# Nanobody design against a Sphingobacterium universal stress protein

The target was a universal stress protein family member from Sphingobacterium.

Target sequence: MAKATRVLIPSDFTIDSLFFVIESIEQSKAEQLDVILVYGNRSSTSISELLGITLEDQLHDLQSEDFLKACQMICHRYESRKLTIYADILGADNPNYLQHYLKGARIDEVKIPADYQFEKRTRHFFDVAQALLHLKSRAKHIPIVERAGISKTGSNVLADLFFNKKWYVNY

Starting nanobody, numbered sequentially along the chain like the target: EVQLVESGGGLVQAGESLRLSCAASGSTSFIHVSGWYRQPPGKQREGVAAINFNDETGYAESVKGRFAISKANAKNTVYLQMNSLRPEDTAVYYCKVVAFSREYWGQGTQVTVSS

Predicted structure:
């Protein structure tokens, strides 16, 4: 049965944040892997925005061309794992919302980068990692794992991936 | 990954009611917003009604008080109850859902209201 393991990782959608994604892939034993990157941005409750708001436009604005290219290169590097990287925006930080998201998106595990300072890129930003850590005692069905001190290994792989390929030696 | 199946359209007389349904498959997704849009003959597509995860709703002014959006979470289905239908409600009605911050659209269902 070739079902992908679905891993959720809090993200600010920056290239620097991808070191933890690479490290998480390297540590995983799953034969097929889906990585769901999530950014926290509290939603407006305006009814007019419900009719016209598009989370797709928000997601597009947060994902630079270079970030998207980096994600594509990571997927190519791990092609044998059938890696897919998804991105999403979470609209609330309360425990009930987060638990429903984890269930609805069929998340198998949550991996959180320790000692990483997420870039605040929107007015209503919230720290998804802290919200998930607060949930940890309630989320008994889904492991929430915080990883400390792994940025150096992921940074080395990221640097090798980017500096040895002509397109991202962009000057 | 998200597929939408719309039903419930048809031909009705002015003043009558119809109920549209939109079932979403691909249960690996969290649905942030569901909604209905319509495209009247020779006009641009316009928003009709939307409902979010928290059951907050929004309506176009032309349908307030006549249309009601609702959802059945257990079935991943969104409904549009259309009451007191008028000939100007004639349109192709489209279901939309937002999952993974991406929009997914149904193929549309025709609603025709004769005078």
């Amino acid at each position: 049965m070739a079902k992908a393991t679905r891993v959720l990782i809090p993200s600010d959608f920056t290239i620097d944040s991808l070191f933890f994604v690479i490290e998480s892939i390297e540590q995983s034993k799953a034969e097929q892997l889906d990585v769901i990157l999530v950014y926290g941005n509290r939603s407006s409750t305006s009814i007019s925005e419900l009719l016209g708001i598009t989370l797709e436009d928000q997601l597009h604005d947060l994902q630079s061309e270079d970030f998207l290219k980096a994600c594509q290169m990571i997927c190519h590097r791990y092609e044998s794992r059938k890696l897919t990287i998804y991105a999403d925006i979470l609209g609330a930080d309360n425990p009930n919302y987060l638990q429903h998201y984890l269930k609805g998106a069929r998340i198998d595990e949550v991996k959180i980068p320790a000692d990483y300072q997420f870039e605040k890129r929107t007015r209503h930003f919230f720290d998804v990692a802290q919200a998930l850590l607060h949930l940890k005692s309630r989320a008994k069905h889904i492991p929430i794992v915080e990883r400390a001190g792994i940025s150096k290994t992921g940074s080395n792989v990221l640097a090798d991936l980017f500096f040895n390929k002509k397109w991202y030696v962009n000057y | 990954e998200v597929q939408l199946v719309e039903s419930g359209g048809g031909l009705v007389q002015a003043g009558e009611s119809l109920r549209l349904s939109c079932a979403a498959s691909g249960s690996t997704s969290f649905i942030h917003v569901s909604g209905w849009y319509r495209q009247p003959p020779g006009k641009q597509r316009e928003g009709v009604a939307a409902i979010n995860f928290n059951d907050e709703t929004g309506y176009a002014e032309s349908v307030k008080g006549r249309f009601a959006i609702s959802k059945a979470n257990a079935k991943n289905t969104v409904y549009l109850q259309m009451n007191s239908l008028r000939p100007e409600d004639t349109a192709v009605y489209y279901c939309k859902v937002v999952a993974f911050s991406r929009e997914y659209w149904g193929q549309g269902t025709q609603v025709t209201v004769s005078s």

Every structure here was modeled, and every binding outcome was a prediction rather than a measurement.

## 1. Val98His/Glu103Asp

We begin in the binder's CDR3, with a pair of mutations. Val98 rested against the target's Leu55. Glu103 lay on the target's Thr54 and made a backbone hydrogen bond with its Glu56, close to that residue's negative charge.

The result was a large predicted gain, and both mutations were carried forward. His98 reached the target's Glu56 as well as Leu55, while Asp103 kept the backbone bond and added a hydrogen bond to Thr54. Nearby, binder Val33 settled against the target's Leu50 and Leu55. The shorter acid may have been better placed for bonding, but we cannot divide the credit between the two changes.

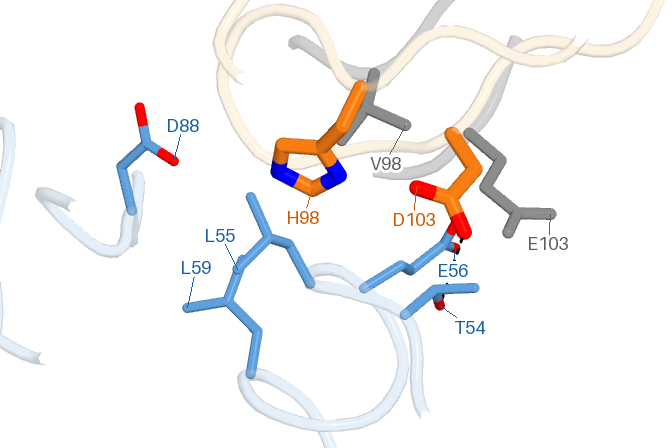
Val98His/Glu103Asp beside target Thr54, Leu55, Glu56 and Asp88, with old side chains in gray, new ones in orange and target residues in blue. Dashes in these pictures mark polar contacts in a single prediction; some don't hold up in repeat predictions, and the text doesn't count them.

## 2. Tyr59Leu

Over in CDR2, binder Tyr59 only grazed the target's Ser48 and Leu51. With leucine there, predicted affinity fell relative to the best design so far.

Leu59 was just as peripheral, brushing the target's Ile47 and Leu51. However, binder Asn52 lost touch with target Ile47, and binder Glu56 with target Ser44. Perhaps the tyrosine had helped to position its CDR2 neighbors.

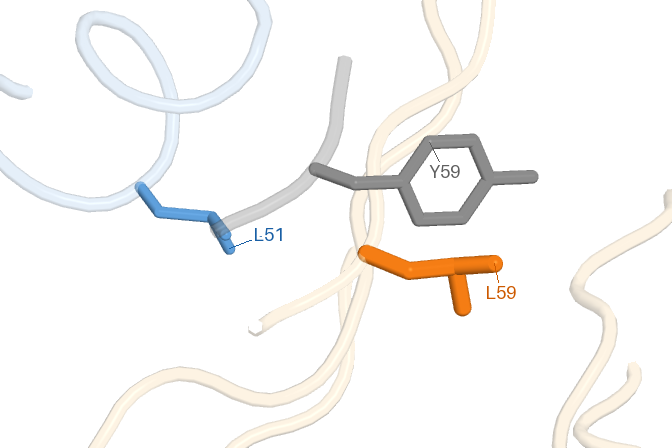
Tyr59Leu with target Leu51.

## 3. Asp103Tyr

What about an aromatic ring at binder position 103? The aspartate there hydrogen-bonded to the target's Thr54 and, through the backbone, to Glu56, despite their like charges.

The tyrosine variant underperformed in silico. Its ring lay against the target's Leu55 and Glu56, but both hydrogen bonds were gone. Those bonds were apparently worth more than the added packing and the relief from charge repulsion.

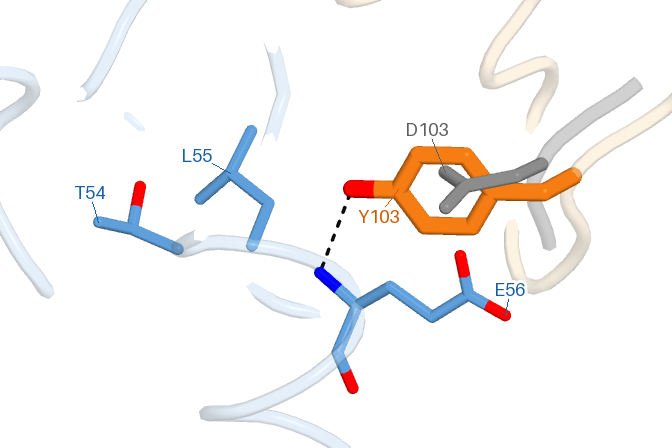
Asp103Tyr with target Thr54, Leu55 and Glu56.

## 4. Asn54Thr

Binder Asn54, in CDR2, made only light contact with the target's Ala92, Asn94 and Tyr97. Exchanging it for threonine was predicted to weaken binding sharply.

Thr54 kept just a faint contact with the target's Asn94. Threonine branches close to the backbone and may have suited this loop poorly, though the contacts alone did not explain so large an effect.

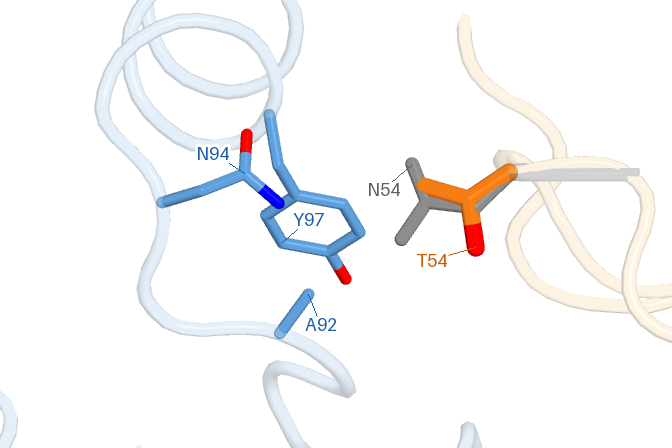
Asn54Thr with target Ala92, Asn94 and Tyr97.

## 5. Ser101Gly

Back in CDR3, binder Ser101 was by this point held by a backbone hydrogen bond to Asp88, on a strand of the target. The mutation removed its side chain altogether.

Predicted affinity rose, and this became the best design so far. Gly101 preserved the bond, while binder Phe100 moved from the target's Ile36 and Tyr86 toward Gly104, and binder Asn54 gained a hydrogen bond to target Asn94. The serine hydroxyl may have been a liability, a polar group at the interface with no partner to satisfy it.

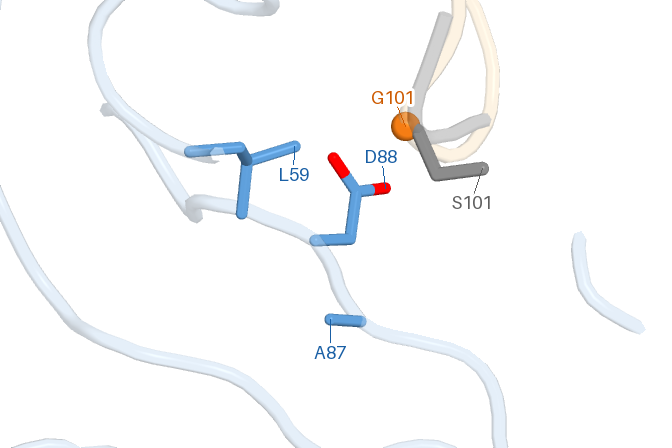
Ser101Gly with target Leu59, Ala87 and Asp88.

## 6. His32Asn

Now to CDR1, where binder His32 leaned on the target's Leu55 and hydrogen-bonded to the backbone of Ile89. The asparagine variant outperformed the best design so far in silico and took its place.

Asn32 retained both interactions and also engaged the target's Tyr97, by packing and by a hydrogen bond. An amide can donate and accept hydrogen bonds at once, which probably let this compact side chain bridge the target's strand and helix.

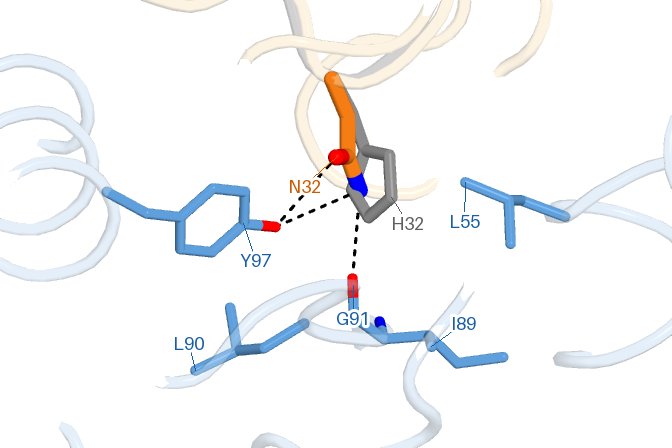
His32Asn with target Leu55, Ile89 and Tyr97.

## 7. Phe30Ser

In the same loop, binder Phe30 nestled among the target's Tyr97, His100 and Tyr101, which line one helix with rings. Serine in its place brought a large predicted loss.

Ser30 reached only Tyr101, and the neighboring binder residues Ser29 and Asn32 also lost packing. A small polar side chain presumably could not cover the aromatic surface that the phenyl ring had buried.

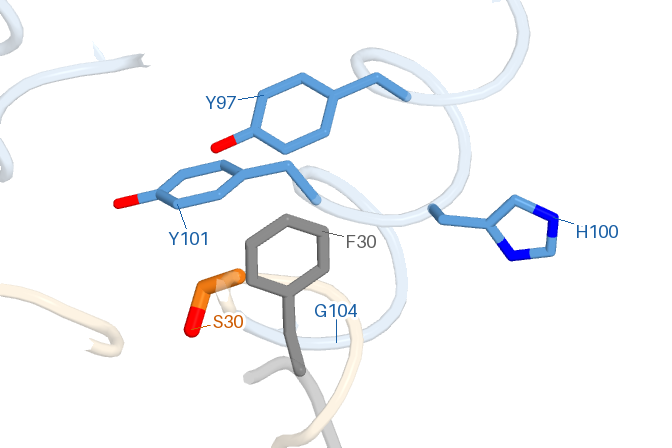
Phe30Ser with target Tyr97, His100, Tyr101 and Gly104.

## 8. Gly101Pro

Binder Gly101, with its backbone hydrogen bond to the target's Asp88, was next changed to proline. This design was inferior by the score.

Pro101 touched the target's Tyr86, but the bond to Asp88 vanished, as did the one between binder Asn32 and target Ile89. Proline has no backbone NH to donate and restricts the shape of a loop, and either property could have loosened the hold on this strand.

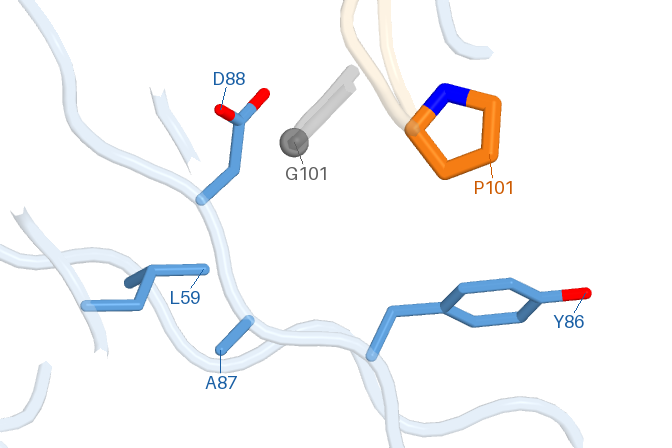
Gly101Pro with target Tyr86, Ala87 and Asp88.

## 9. Asn32Thr/Asp103Thr

This trial put threonine at two binder positions. Asn32 had been touching the target's Leu55 and bonding to Ile89 and Tyr97, while Asp103 had been bonding to Thr54 and Glu56.

Predicted affinity fell steeply. Thr32 kept only packing against Tyr97. Thr103 formed a hydrogen bond to the target's Glu56, but gave up the backbone bond and the link to Thr54. The lost hydrogen bonds were a likely cause, although we cannot say which mutation cost more.

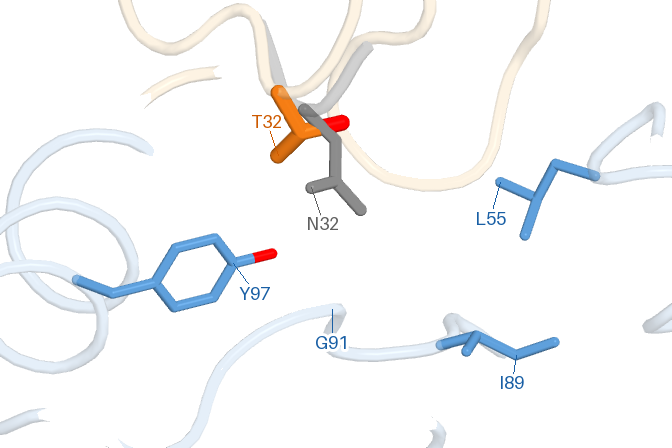
Asn32Thr with target Leu55, Ile89 and Tyr97.

## 10. Gly58Ile/Phe100Asn

Here the binder changed in both CDR2 and CDR3. Gly58 skimmed the target's Ile47, Ser48 and Leu51, and Phe100 sat against the target's Tyr101, Gly104 and Ala105.

Together, the mutations were predicted to weaken binding greatly. Ile58 found hydrophobic partners in the target's Ile47 and Leu50, but Asn100 was left with only glancing contacts to Arg6 and Tyr86. Losing the ring may have uncovered a nonpolar patch, or the bulky isoleucine may have displaced the binder; this trial could not separate the two.

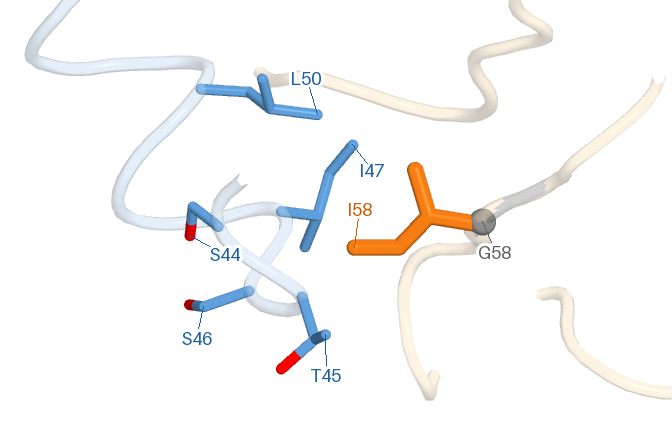
Gly58Ile with target Ser44, Ile47 and Leu50, the old binder laid onto the new pose.

## 11. Phe53Val

Binder Phe53, in CDR2, shared the target's Tyr97 and His100 with binder Phe30. The valine variant underperformed by a wide margin in silico.

Val53 touched the target's Gly91 and Tyr97 but no longer His100. CDR1 suffered too, losing its hydrogen bonds to the backbone of target Gly104 and Ile89. Hydrophobicity alone seemed insufficient here, and the reach and flat face of the ring probably mattered.

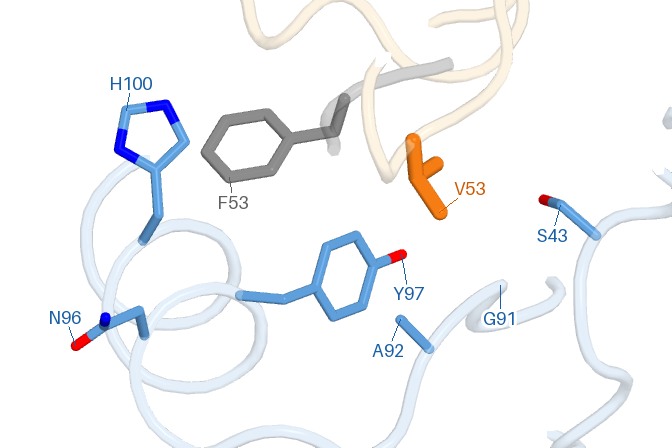
Phe53Val with target Gly91, Tyr97 and His100.

## 12. Gly101Ala

We return to binder Gly101 and its backbone bond to the target's Asp88, this time adding a methyl group. Predicted affinity was essentially unchanged, and glycine stayed.

Ala101 kept the bond, while binder Phe100 shifted back toward the target's Ile36 and Tyr86. This suggested that glycine's special flexibility was not required.

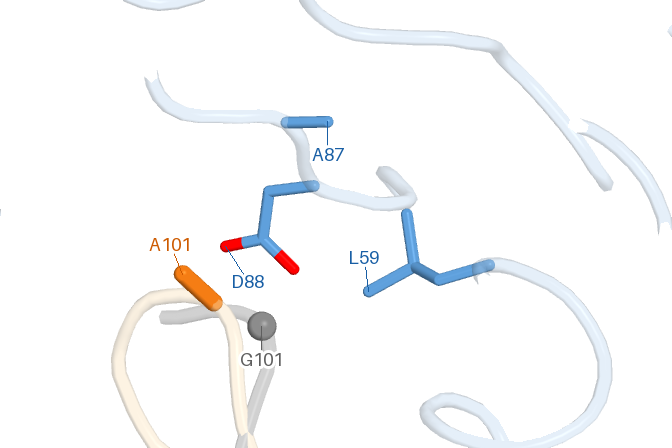
Gly101Ala with target Leu59, Ala87 and Asp88.

## 13. Gly101Phe

And what about a much larger residue in place of that same glycine, facing the target's Asp88? Phenylalanine came out about level by the score, so the best design so far stood.

Phe101 preserved the backbone bond and laid its ring against the target's Ile36, Tyr86 and Asp88. Meanwhile, binder Ser29 lost its hold on target Gly104, and binder His98 its contact with target Glu56. These changes may have canceled out. Across the variants at this position, the backbone bond appeared to matter more than side-chain size.

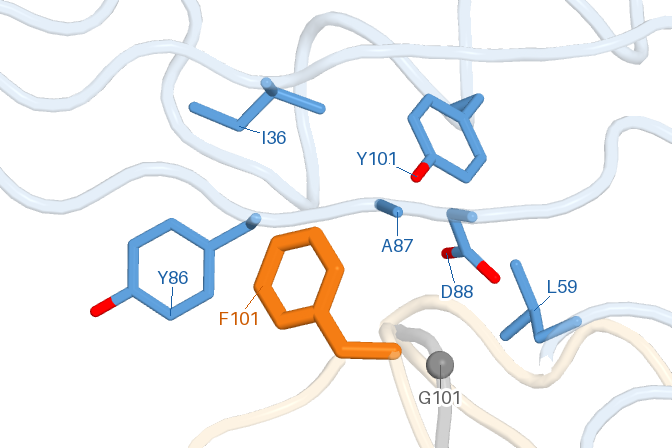
Gly101Phe with target Ile36, Tyr86 and Asp88.

## 14. Phe30Ile/His98Ser

Before these mutations, binder Phe30 lay among the target's Tyr97, His100 and Tyr101. Binder His98 contacted the target's Leu55 and Glu56 and, in this design, also hydrogen-bonded to Asp88.

The pair produced a large predicted loss. Ile30 touched the same residues as the phenylalanine had, but Ser98 retained only Leu55, and a new salt bridge from binder Arg102 to target Glu56 did not compensate. The missing histidine contacts offered one explanation, though isoleucine may also have fitted the rings less well.

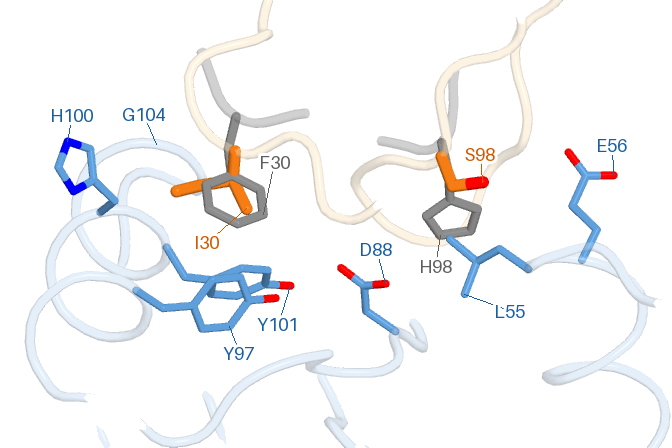
Phe30Ile/His98Ser with target Leu55, Glu56, Asp88, Tyr97, His100 and Tyr101.

## 15. Phe30Trp/Ala50Tyr

This trial enlarged two binder residues: Phe30, set against the target's Tyr97, His100 and Tyr101, and Ala50 in CDR2, which lightly brushed the target's Ile47 and Leu51.

The design was far inferior by the score. Its complex could not be modeled with confidence, so there were no reliable new contacts to interpret. Crowding at either site was plausible, but remained a guess.

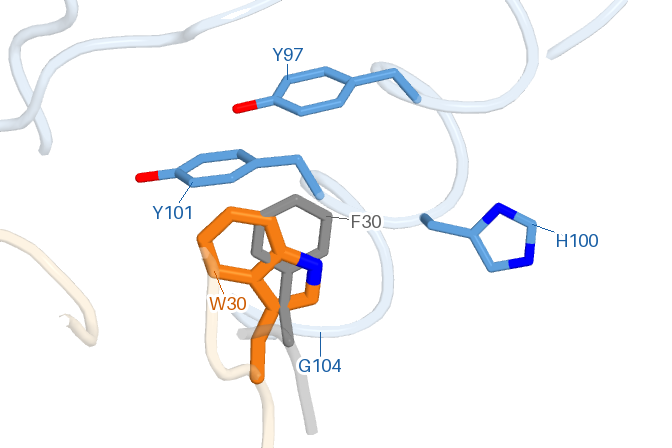
Phe30Trp with target Tyr97, His100, Tyr101 and Gly104.

## What the predictions favored

The overall best design came from trial 6 and carried His32Asn/Val98His/Ser101Gly/Glu103Asp. It showed a large predicted gain over the starting nanobody, with a confidently modeled interface.

Final sequence: EVQLVESGGGLVQAGESLRLSCAASGSTSFINVSGWYRQPPGKQREGVAAINFNDETGYAESVKGRFAISKANAKNTVYLQMNSLRPEDTAVYYCKVHAFGRDYWGQGTQVTVSS

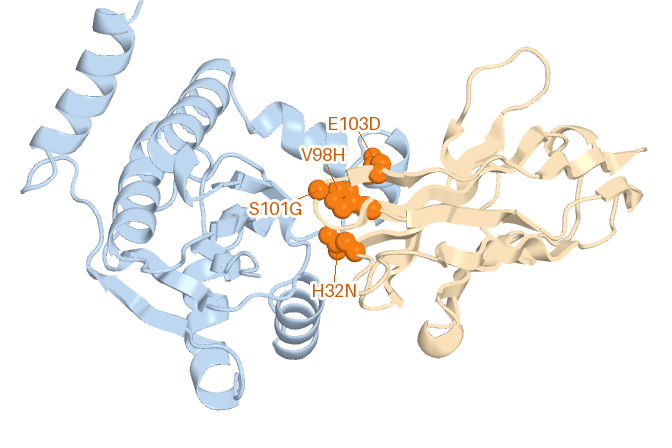
The final complex, with the target in pale blue, the binder in pale orange and the side chains that differ from the start as orange spheres.

So what did this target want? Against its helix bearing Tyr97, His100 and Tyr101, the predictions favored phenylalanine at binder positions 30 and 53. Binder Phe100 covered the adjoining surface, though it was never changed alone. Binder Val33 and the framework residue Tyr37 met the target's leucines at 50, 51 and 55.

Elsewhere, the predictions favored well-placed polar groups on the binder: Asn32 bridging target Ile89 and Tyr97, His98 reaching target Glu56 and Asp88, and Asp103 bonding to target Thr54 and Glu56. Binder position 101 called for a backbone able to bond to target Asp88, with glycine, alanine and phenylalanine about equal, and serine and proline less favorable.

The changes to avoid, by these predictions, were shrinking the binder's rings at 30 and 53, trading hydrogen bonds for bulk at 103, and treating lightly contacting residues such as its Asn54 and Tyr59 as free to change.